User: Which surface of the Leptospiraceae L-2-amino-thiazoline-4-carboxylic acid hydrolase does this antibody Fv cover?

Target: MKEGKSEKPIRQLEEIEKEEIRDLLNAGWMTHDAMWFSHCVAEFGIEQTNRINRAAVRSMAAIEAKRIKKLLGMRTVESYDEIRHFVTTGFGLIRGSFMRFEFDFPGDNLFVWNVPRCFAHDGVKRLGQIERYECGIVERIIGWFEALGIGYSIDPAPNGCLMHRQGKCEMIIRLQAS

Starting Fv: VH: EVQLQESGPSLVKPSQTLSLTCSVTGDSGEDDYLSWIRKFPGNKLEYMGYINDGDETYYHPSLKSRISITRDTSKNQYYLQLNSVTTEDTATYYCARSNLKYWGQGTSVTVSS VL: DIVLTQSPATLSVTPGDSVSLSCRASQSIGLFLHWYQQKSHESPRLLIKYAIARVSGIPSRFSGSGSGTDFTLSINSVETEDFGMYFCQQSRTFPETFGGGTKLEIK

Here is the predicted structure of the unmutated complex.
């Protein structure tokens, strides 16, 4: 509505928009994840932390995909249109404002992933670990596809951090949709 | 609607530094690359380099010793410097945004004594 | 650097003709190939991204195909406003590179 935005008044819970709640919860989640990653690096080094982080992301993504599928009432996620709906709506449910991920479904069973700026790249670079970092961000989307039984191939291979290696994080994922 | 406008001198003498400005409007300035491209006489295009939202720069290897791309976020302006120009640097210079989806009008630069 | 070779250099046609423009890469670039149109005194205009994906607002007479090293831009029933230069560009490997262009001109 139009009310209450000209000055920044003290607000009641009922006045907080769902998008603001989503952003706050996602920021909290990502802050915890970043701090956990940072402390693991300090205790175990980057290589062991990469393995732990990627395993954790894959496990979480499998659970997350099932939750989103149930929330959306989708009996199957097999056709290109179903996959498009799942991914598009799923990202809308879980993204925070700091997640500047762009993606497109241009047809021909293609899914294009483009990240002009990556919070993980920036955070790991500030830790001085970017050279040996193995991307955990793409593992989430891969984990969704695998949990849903969707075959895929990725080009280029997401080894390390593409943003660091090439200055751009852009991938084409070919889906095995029915 | 994103709009880009290049500005700078149309004539530069050999051995001088070419300095161009790209002004961006209609864009929130969110997480995007700004690229510089030039088109030589004879319609040959060259991707010169770009700057990302974290101020990291990536330059064409043939230009790496002479090129600098910077920005001023408060003005939403981006700058190209090309040092020690020769007549081979005569070209139309463009800035572009969003993986070369949005282009400026271009500015023609002649390097001549 | 990845070299993109466009052929033919010039293509003379009558409005209503259907044409194909070729772009060949010196090594595989997957689907990381994009097509641009540039008319006289205008900036380049993105037509096709990722070899096959027509950009919103681009007429359906434009289509792209190919992958790896061989790519084609097709224009079905050329219209008078289609005359100009056409460039391919790869984004697989930095530095990103452009082809030499194909001039589409009226016969």
């Amino acid at each position: 509505m139009k009310e209450g935005k000209s000055e920044k008044p003290i607000r009641q819970l009922e006045e907080i928009e769902k998008e603001e709640i989503r952003d706050l919860l996602n920021a909290g989640w990502m802050t915890h994840d970043a701090m956990w990653f940072s402390h693991c690096v300090a205790e175990f080094g980057i290589e062991q932390t990469n393995r732990i982080n990627r395993a954790a992301v894959r496990s979480m993504a499998a659970i997350e995909a099932k939750r989103i599928k149930k929330l959306l009432g989708m009996r199957t996620v097999e056709s290109y249109d179903e996959i498009r709906h799942f991914v598009t709506t799923g990202f809308g449910l879980i993204r925070g404002s700091f997640m500047r991920f762009e993606f497109d479904f241009p047809g021909d069973n293609l899914f294009v992933w483009n990240v002009p700026r990556c919070f993980a790249h920036d955070g790991v670079k500030r830790l001085g670990q970017i050279e040996r970092y193995e991307c955990g961000i793409v593992e989430r989307i891969i984990g969704w596809f695998e949990a849903l039984g969707i075959g895929y191939s990725i080009d280029p291979a997401p080894n390390g951090c593409l943003m660091h290696r090439q200055g751009k994080c852009e991938m084409i994922i070919r889906l095995q949709a029915s | 609607e994103v709009q880009l406008q290049e500005s700078g001198p149309s004539l530069v003498k050999p051995s001088q530094t070419l300095s161009l400005t790209c002004s961006v409007t209609g864009d929130s300035g969110e997480d995007d690359y700004l690229s510089w491209i030039r088109k030589f006489p004879g319609n040959k295009l060259e991707y010169m380099g770009y700057i990302n939202d974290g101020d990291e720069t990536y330059y064409h290897p043939s230009l790496k010793s002479r090129i600098s791309i910077t920005r001023d976020t408060s003005k939403n302006q981006y700058y190209l410097q090309l040092n020690s120009v020769t007549t081979e640097d005569t070209a139309t210079y463009y800035c572009a945004r969003s993986n070369l989806k949005y282009w400026g009008q271009g500015t023609s630069v002649t390097v001549s004594s | 650097d990845i070299v993109l070779t466009q052929s033919p250099a010039t293509l003379s046609v009558t409005p209503g003709d259907s044409v194909s423009l070729s772009c060949r890469a010196s090594q595989s670039i997957g689907l990381f190939l994009h097509w641009y149109q540039q008319k006289s005194h205008e900036s380049p205009r993105l037509l096709i991204k990722y070899a096959i994906a027509r950009v919103s607002g681009i007429p359906s007479r434009f289509s792209g195909s190919g992958s790896g090293t061989d790519f084609t831009l097709s224009i079905n029933s050329v219209e008078t406003e289609d005359f100009g230069m056409y460039f391919c560009q790869q984004s697989r490997t930095f530095p990103e590179t452009f082809g030499g262009g194909t001039k589409l001109e009226i016969k």

Reply: It covers several strands and their neighboring loops. The light chain lies across the target's hydrophobic L110, V112 and I172, flanked by acidic D104, D155 and E170. The heavy chain meets loops bearing R100, P116, R117 and K168. Numbering is sequential along each chain. All structures and binding effects here are computed, and none has been tested experimentally.

User: What happens with heavy N52M and light F32K together?

Reply: Heavy N52 grazes the target's M163, while light F32 rests against D155, P156, E170, M171 and I172. Computed binding drops sharply, and the model cannot place the antibody reliably. Putting a charge where a ring covers so much surface is a plausible cause, but the two mutations cannot be separated.

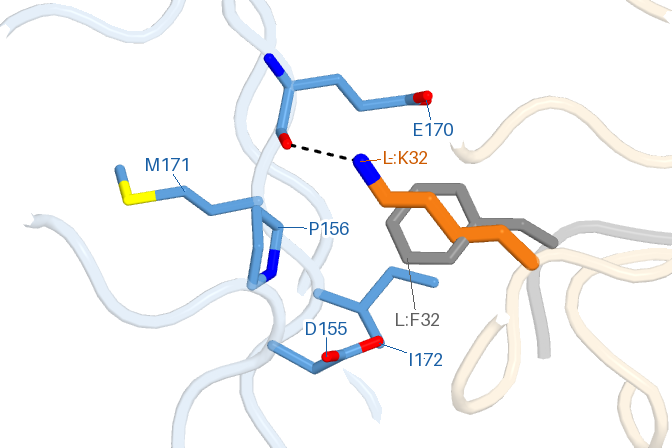
Light F32K near D155, P156 and E170 to I172, with the old side chain gray, the new one orange and target residues blue. In every panel, a dashed line is a polar contact in that particular model; the description keeps to bonds found in a majority of the models.

User: What about heavy Y33D?

Reply: The tyrosine lies against the target's P116 and K168. Its replacement is predicted to weaken binding greatly, leaving no dependable pose. Aspartate might seem a match for lysine, but it is probably too short and polar to replace the ring.

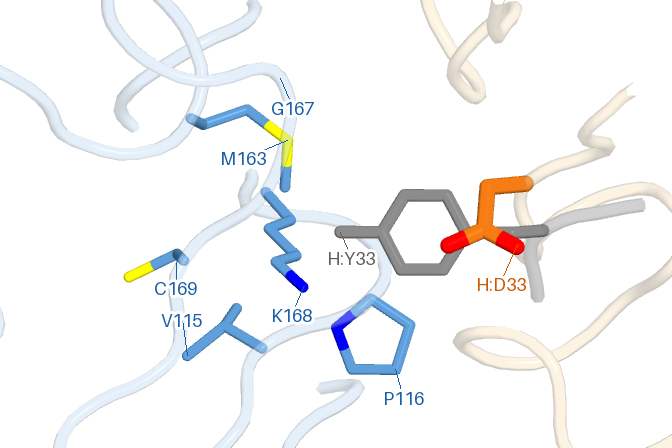
Heavy Y33D near the target's P116, M163 and K168.

User: And light K49Y?

Reply: This framework lysine forms a salt bridge with the target's D104. The mutation is predicted to be harmless, without improving the design. Tyrosine hydrogen-bonds to D104, so a neutral donor apparently suffices, even though heavy N99 loses its bond to K168 and light F32 its contact with M171.

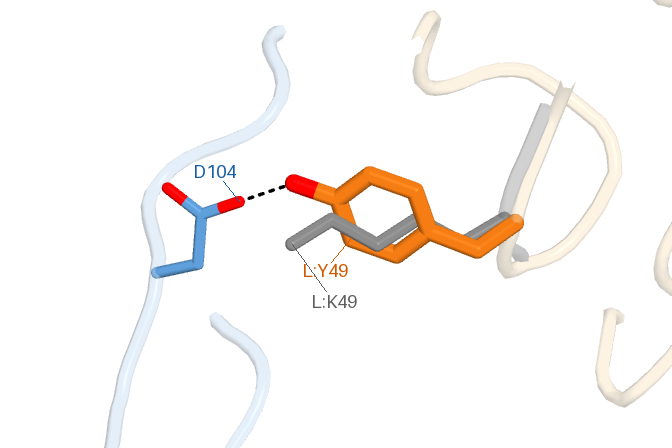
Light K49Y beside the target's D104.

User: How does light R92V fare?

Reply: The arginine pairs with the target's D155 and leans on P156. The calculation strongly disfavors the variant and finds no trustworthy pose. Valine lacks both the charge and the reach that probably secure this edge.

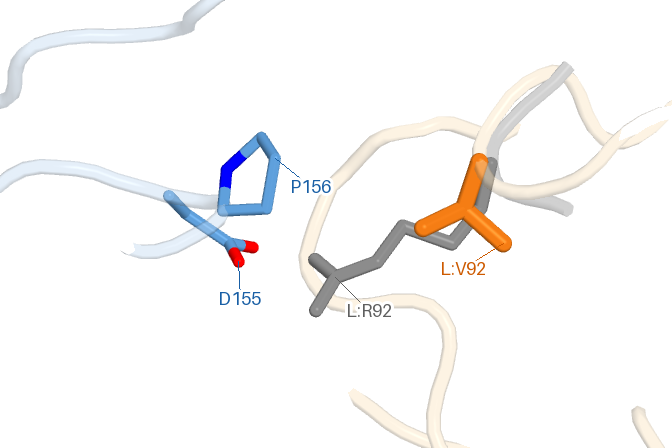
Light R92V beside the target's D155 and P156.

User: What does light G30N do?

Reply: The glycine only brushes the target's D155. With asparagine, computed binding goes down. A new hydrogen bond to D155 forms, so the contacts do not explain the loss. The loop may need glycine's small size or backbone freedom.

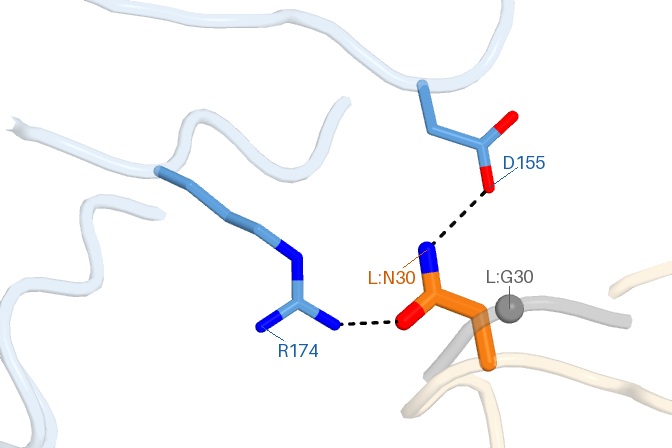
Light G30N near the target's D155 and R174.

User: And heavy Y58P?

Reply: This tyrosine sits against the target's G167. Computed binding is essentially unchanged. Proline keeps no consistent contact, suggesting that the ring contributes little.

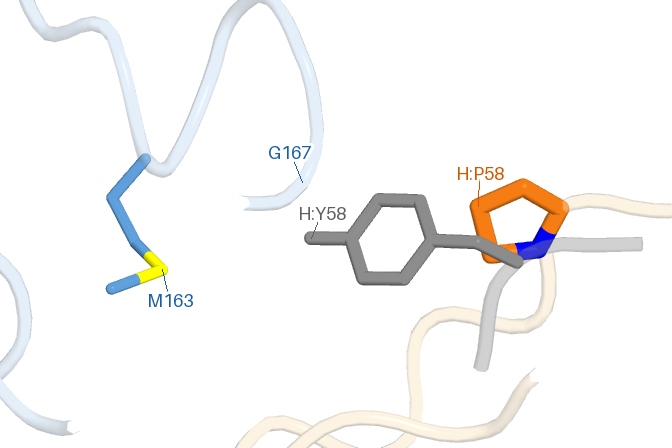
Heavy Y58P near the target's M163 and G167.

User: What about heavy D31N?

Reply: The aspartate lies along the target's R100 and forms a salt bridge with it. The mutation is predicted to strengthen binding, making this the best design so far. Asparagine still rests on R100, but the salt bridge goes, as does heavy N99's hydrogen bond to K168. The contacts do not explain the gain, though a neutral residue might ease repulsion in this acidic heavy loop.

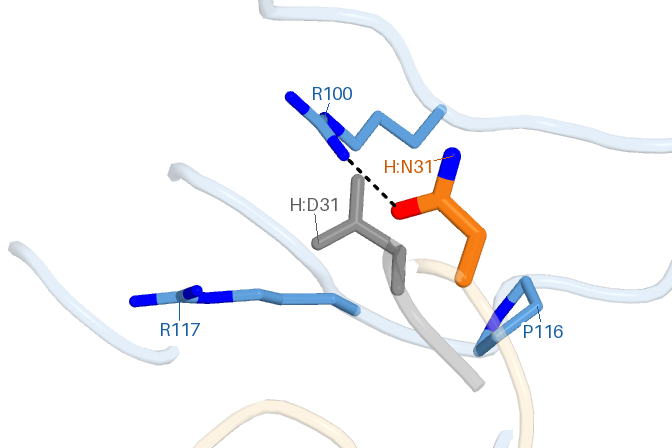
Heavy D31N near the target's R100, P116 and R117.

User: With that carried forward, what do heavy E30Y and heavy Y50K do?

Reply: Heavy E30 pairs with the target's R100, while heavy Y50 hydrogen-bonds to the Q166 backbone and touches G167 and K168. The predicted effect is neutral, so neither is kept. The new tyrosine lies on R100 and bonds to the S97 backbone. The lysine bonds to the G167 backbone but brings its charge near K168. Gains and losses may cancel.

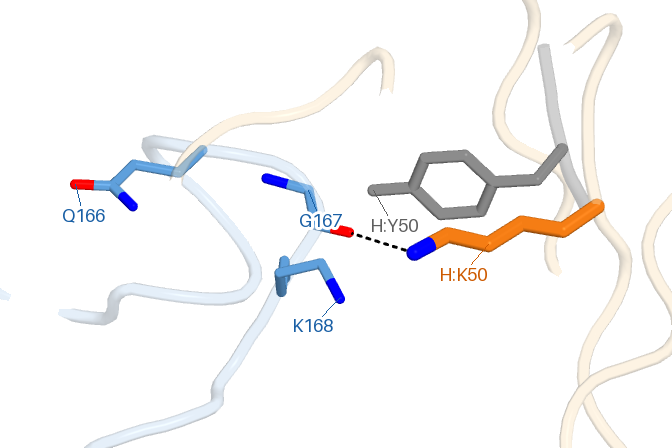
Heavy Y50K beside the target's Q166, G167 and K168.

User: How does heavy Y33D behave alongside heavy N31?

Reply: Here too the ring contacts the target's P116 and K168. The mutation is predicted to be harmful. Aspartate merely skims P116 and forms no salt bridge with K168, so apparently nothing repays the lost packing.

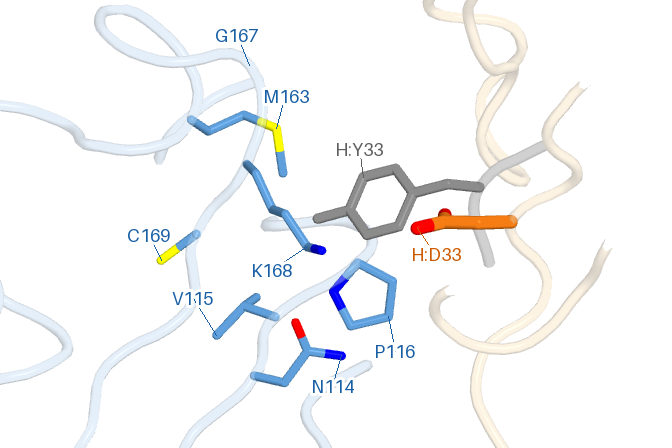
Heavy Y33D near the target's N114, P116 and K168.

User: What about heavy E56T with light A53V?

Reply: Heavy E56 forms a salt bridge with the target's K125, and light A53 touches P106. Computed binding goes up, and both join the best design so far. Threonine only grazes D122, while valine stays on P106. Heavy N52 gains a hydrogen bond to the P116 backbone and light R92 a backbone bond to Q166, as heavy Y50 and Y58 release Q166. A fuller hydrophobic fit or less negative charge near D122 could help, but neither mutation can be credited alone.

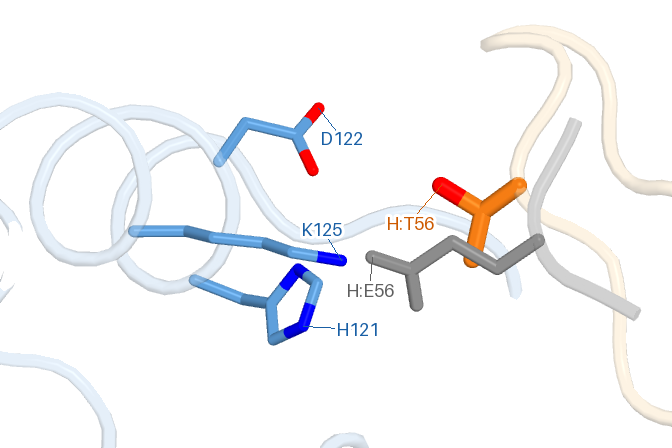
Heavy E56T near the target's H121, D122 and K125.

User: And light Y50P with light R92N?

Reply: Light Y50 covers the target's V112, E170 and I172 and hydrogen-bonds to E170. Light R92 engages D155, P156 and Q166. The predicted effect is strongly negative, with no reliable placement of the antibody. Both changes remove well-connected side chains. The result fits light R92V, but leaves the tyrosine's share unknown.

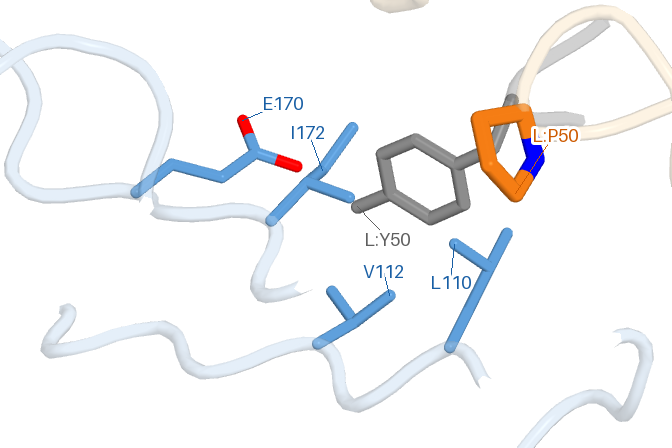
Light Y50P near the target's L110, V112, E170 and I172.

User: What does heavy G54R do?

Reply: The glycine makes glancing contact with the target's R117. Arginine is disfavored by the calculation. It forms a salt bridge with D122 but presses against the like-charged R117, and heavy D53 loses its backbone hydrogen bond to R117. Those costs probably outweigh the new pairing.

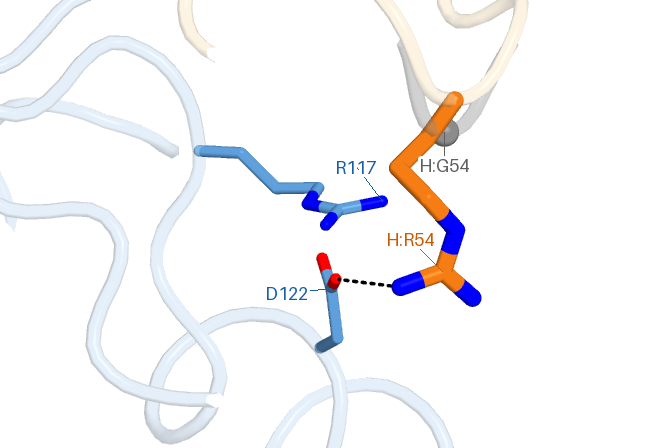
Heavy G54R beside the target's R117 and D122.

User: And heavy T56P?

Reply: The threonine is just within reach of the target's D122. Proline is predicted to weaken binding. It gains contact with M163, but heavy D53 stops resting on R117 and light R92 loses its bond to Q166. A stiffer loop may shift how the antibody sits.

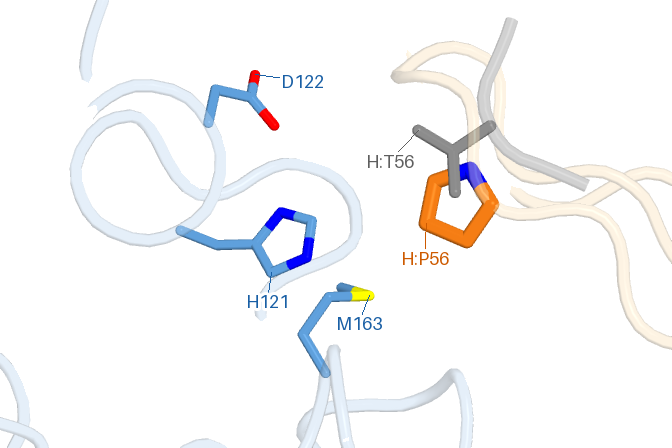
Heavy T56P near the target's H121, D122 and M163.

User: How about light F94M?

Reply: The phenylalanine hardly reaches the target's Q166. The mutation is predicted to be helpful and enters the best design so far. Methionine settles along Q166, G167 and K168, probably because a flexible chain follows this turn better than a rigid ring. That apparently outweighs heavy Y58 losing M163 and G167, and looser contact between heavy D53 and R117.

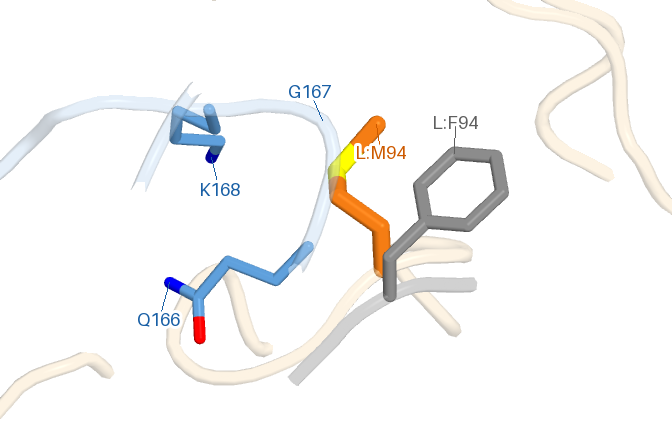
Light F94M beside the target's Q166, G167 and K168.

User: What does heavy Y33D do in this background?

Reply: The tyrosine now rests only on the target's P116. Computed binding falls. Aspartate scarcely meets the proline, suggesting that covering P116 matters even without the K168 contact.

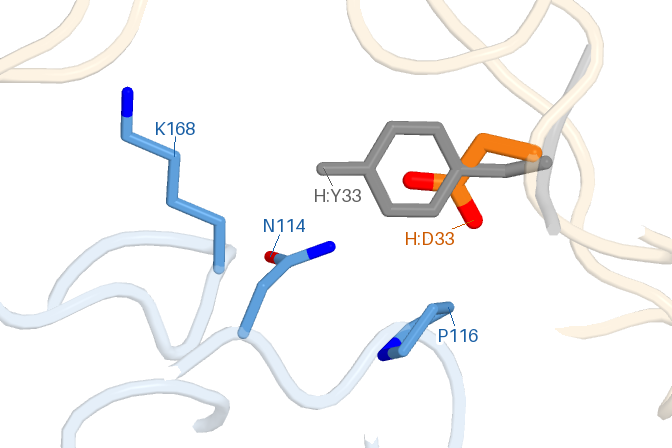
Heavy Y33D near the target's N114, P116 and K168.

User: What about heavy N52P with light G30V?

Reply: Heavy N52 hydrogen-bonds to the target's P116 backbone, and light G30 lightly touches D155. The pair is predicted to be very harmful. Proline cannot donate that bond and only brushes P116 and M163. Valine puts a nonpolar group against D155, and light M94 loses G167. Either mutation could be responsible, though light G30N also suggests that glycine is preferred.

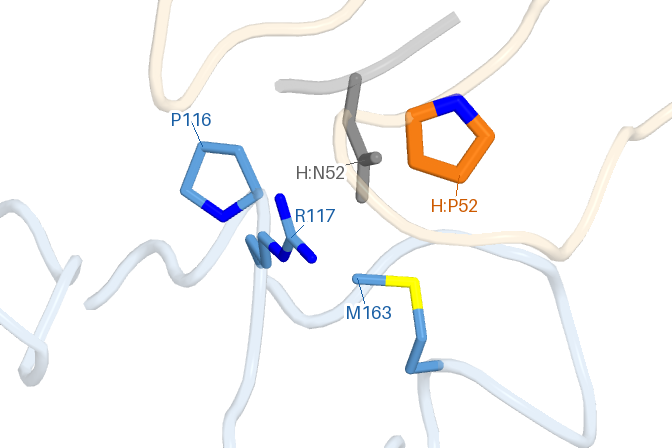
Heavy N52P near the target's P116, R117 and M163.

User: And light V53G with light E96L?

Reply: Light V53 sits on the target's P106, and light E96 forms a salt bridge with K168. Computed binding stays about level, so neither is kept. Both new residues make only faint contact with those partners. Heavy D32 gains a salt bridge with R100, and heavy N31 trades its R100 contact for a backbone bond to E102, which may compensate.

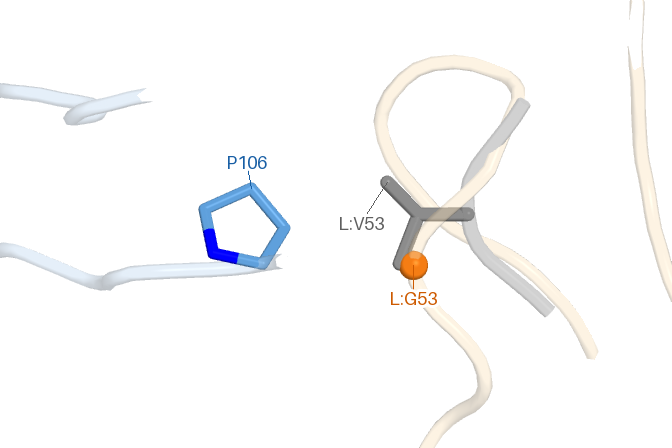
Light V53G beside the target's P106.

User: Which design comes out best overall?

Reply: It carries heavy D31N and E56T with light A53V and F94M. Its predicted binding is far stronger than the starting design's, and the interface is modeled with confidence.

Final Fv: VH: EVQLQESGPSLVKPSQTLSLTCSVTGDSGENDYLSWIRKFPGNKLEYMGYINDGDTTYYHPSLKSRISITRDTSKNQYYLQLNSVTTEDTATYYCARSNLKYWGQGTSVTVSS VL: DIVLTQSPATLSVTPGDSVSLSCRASQSIGLFLHWYQQKSHESPRLLIKYAIVRVSGIPSRFSGSGSGTDFTLSINSVETEDFGMYFCQQSRTMPETFGGGTKLEIK

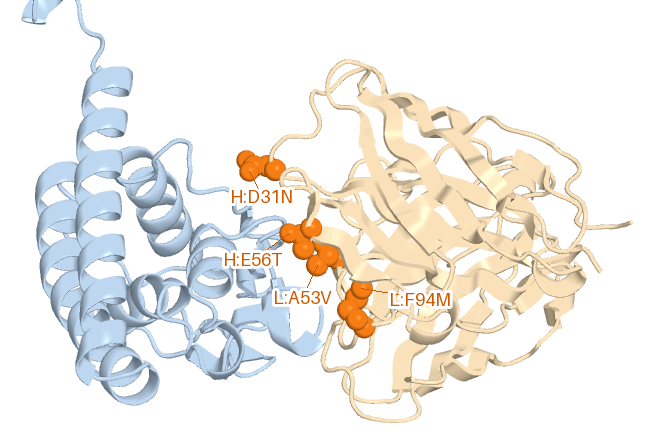
The final complex, with the target pale blue, the binder pale orange and side chains that differ from the start as orange spheres.

User: What does this target want from a binder?

Reply: The predictions favor an aromatic ring at heavy 33 over the target's P116, and arginine at light 92 against D155 and P156. Light F32 and Y50 cover the strand surface around E170 and I172, though each is only replaced alongside another mutation. Flexible, hydrophobic methionine suits light 94, along the target's Q166 to K168 turn. Neutral asparagine is favored at heavy 31 beside R100, while heavy D53 supplies salt bridges to R100 and R117. Heavy T56 and light V53 are supported as a pair. Light 49 accepts lysine or tyrosine facing D104, and heavy 58 appears tolerant.

The calculations argue against aspartate at heavy 33, short side chains at light 92, proline at heavy 56 and positive charge crowding the target's R117. They favor keeping the glycines at light 30 and heavy 54, where an added hydrogen bond or salt bridge still comes with weaker predicted binding.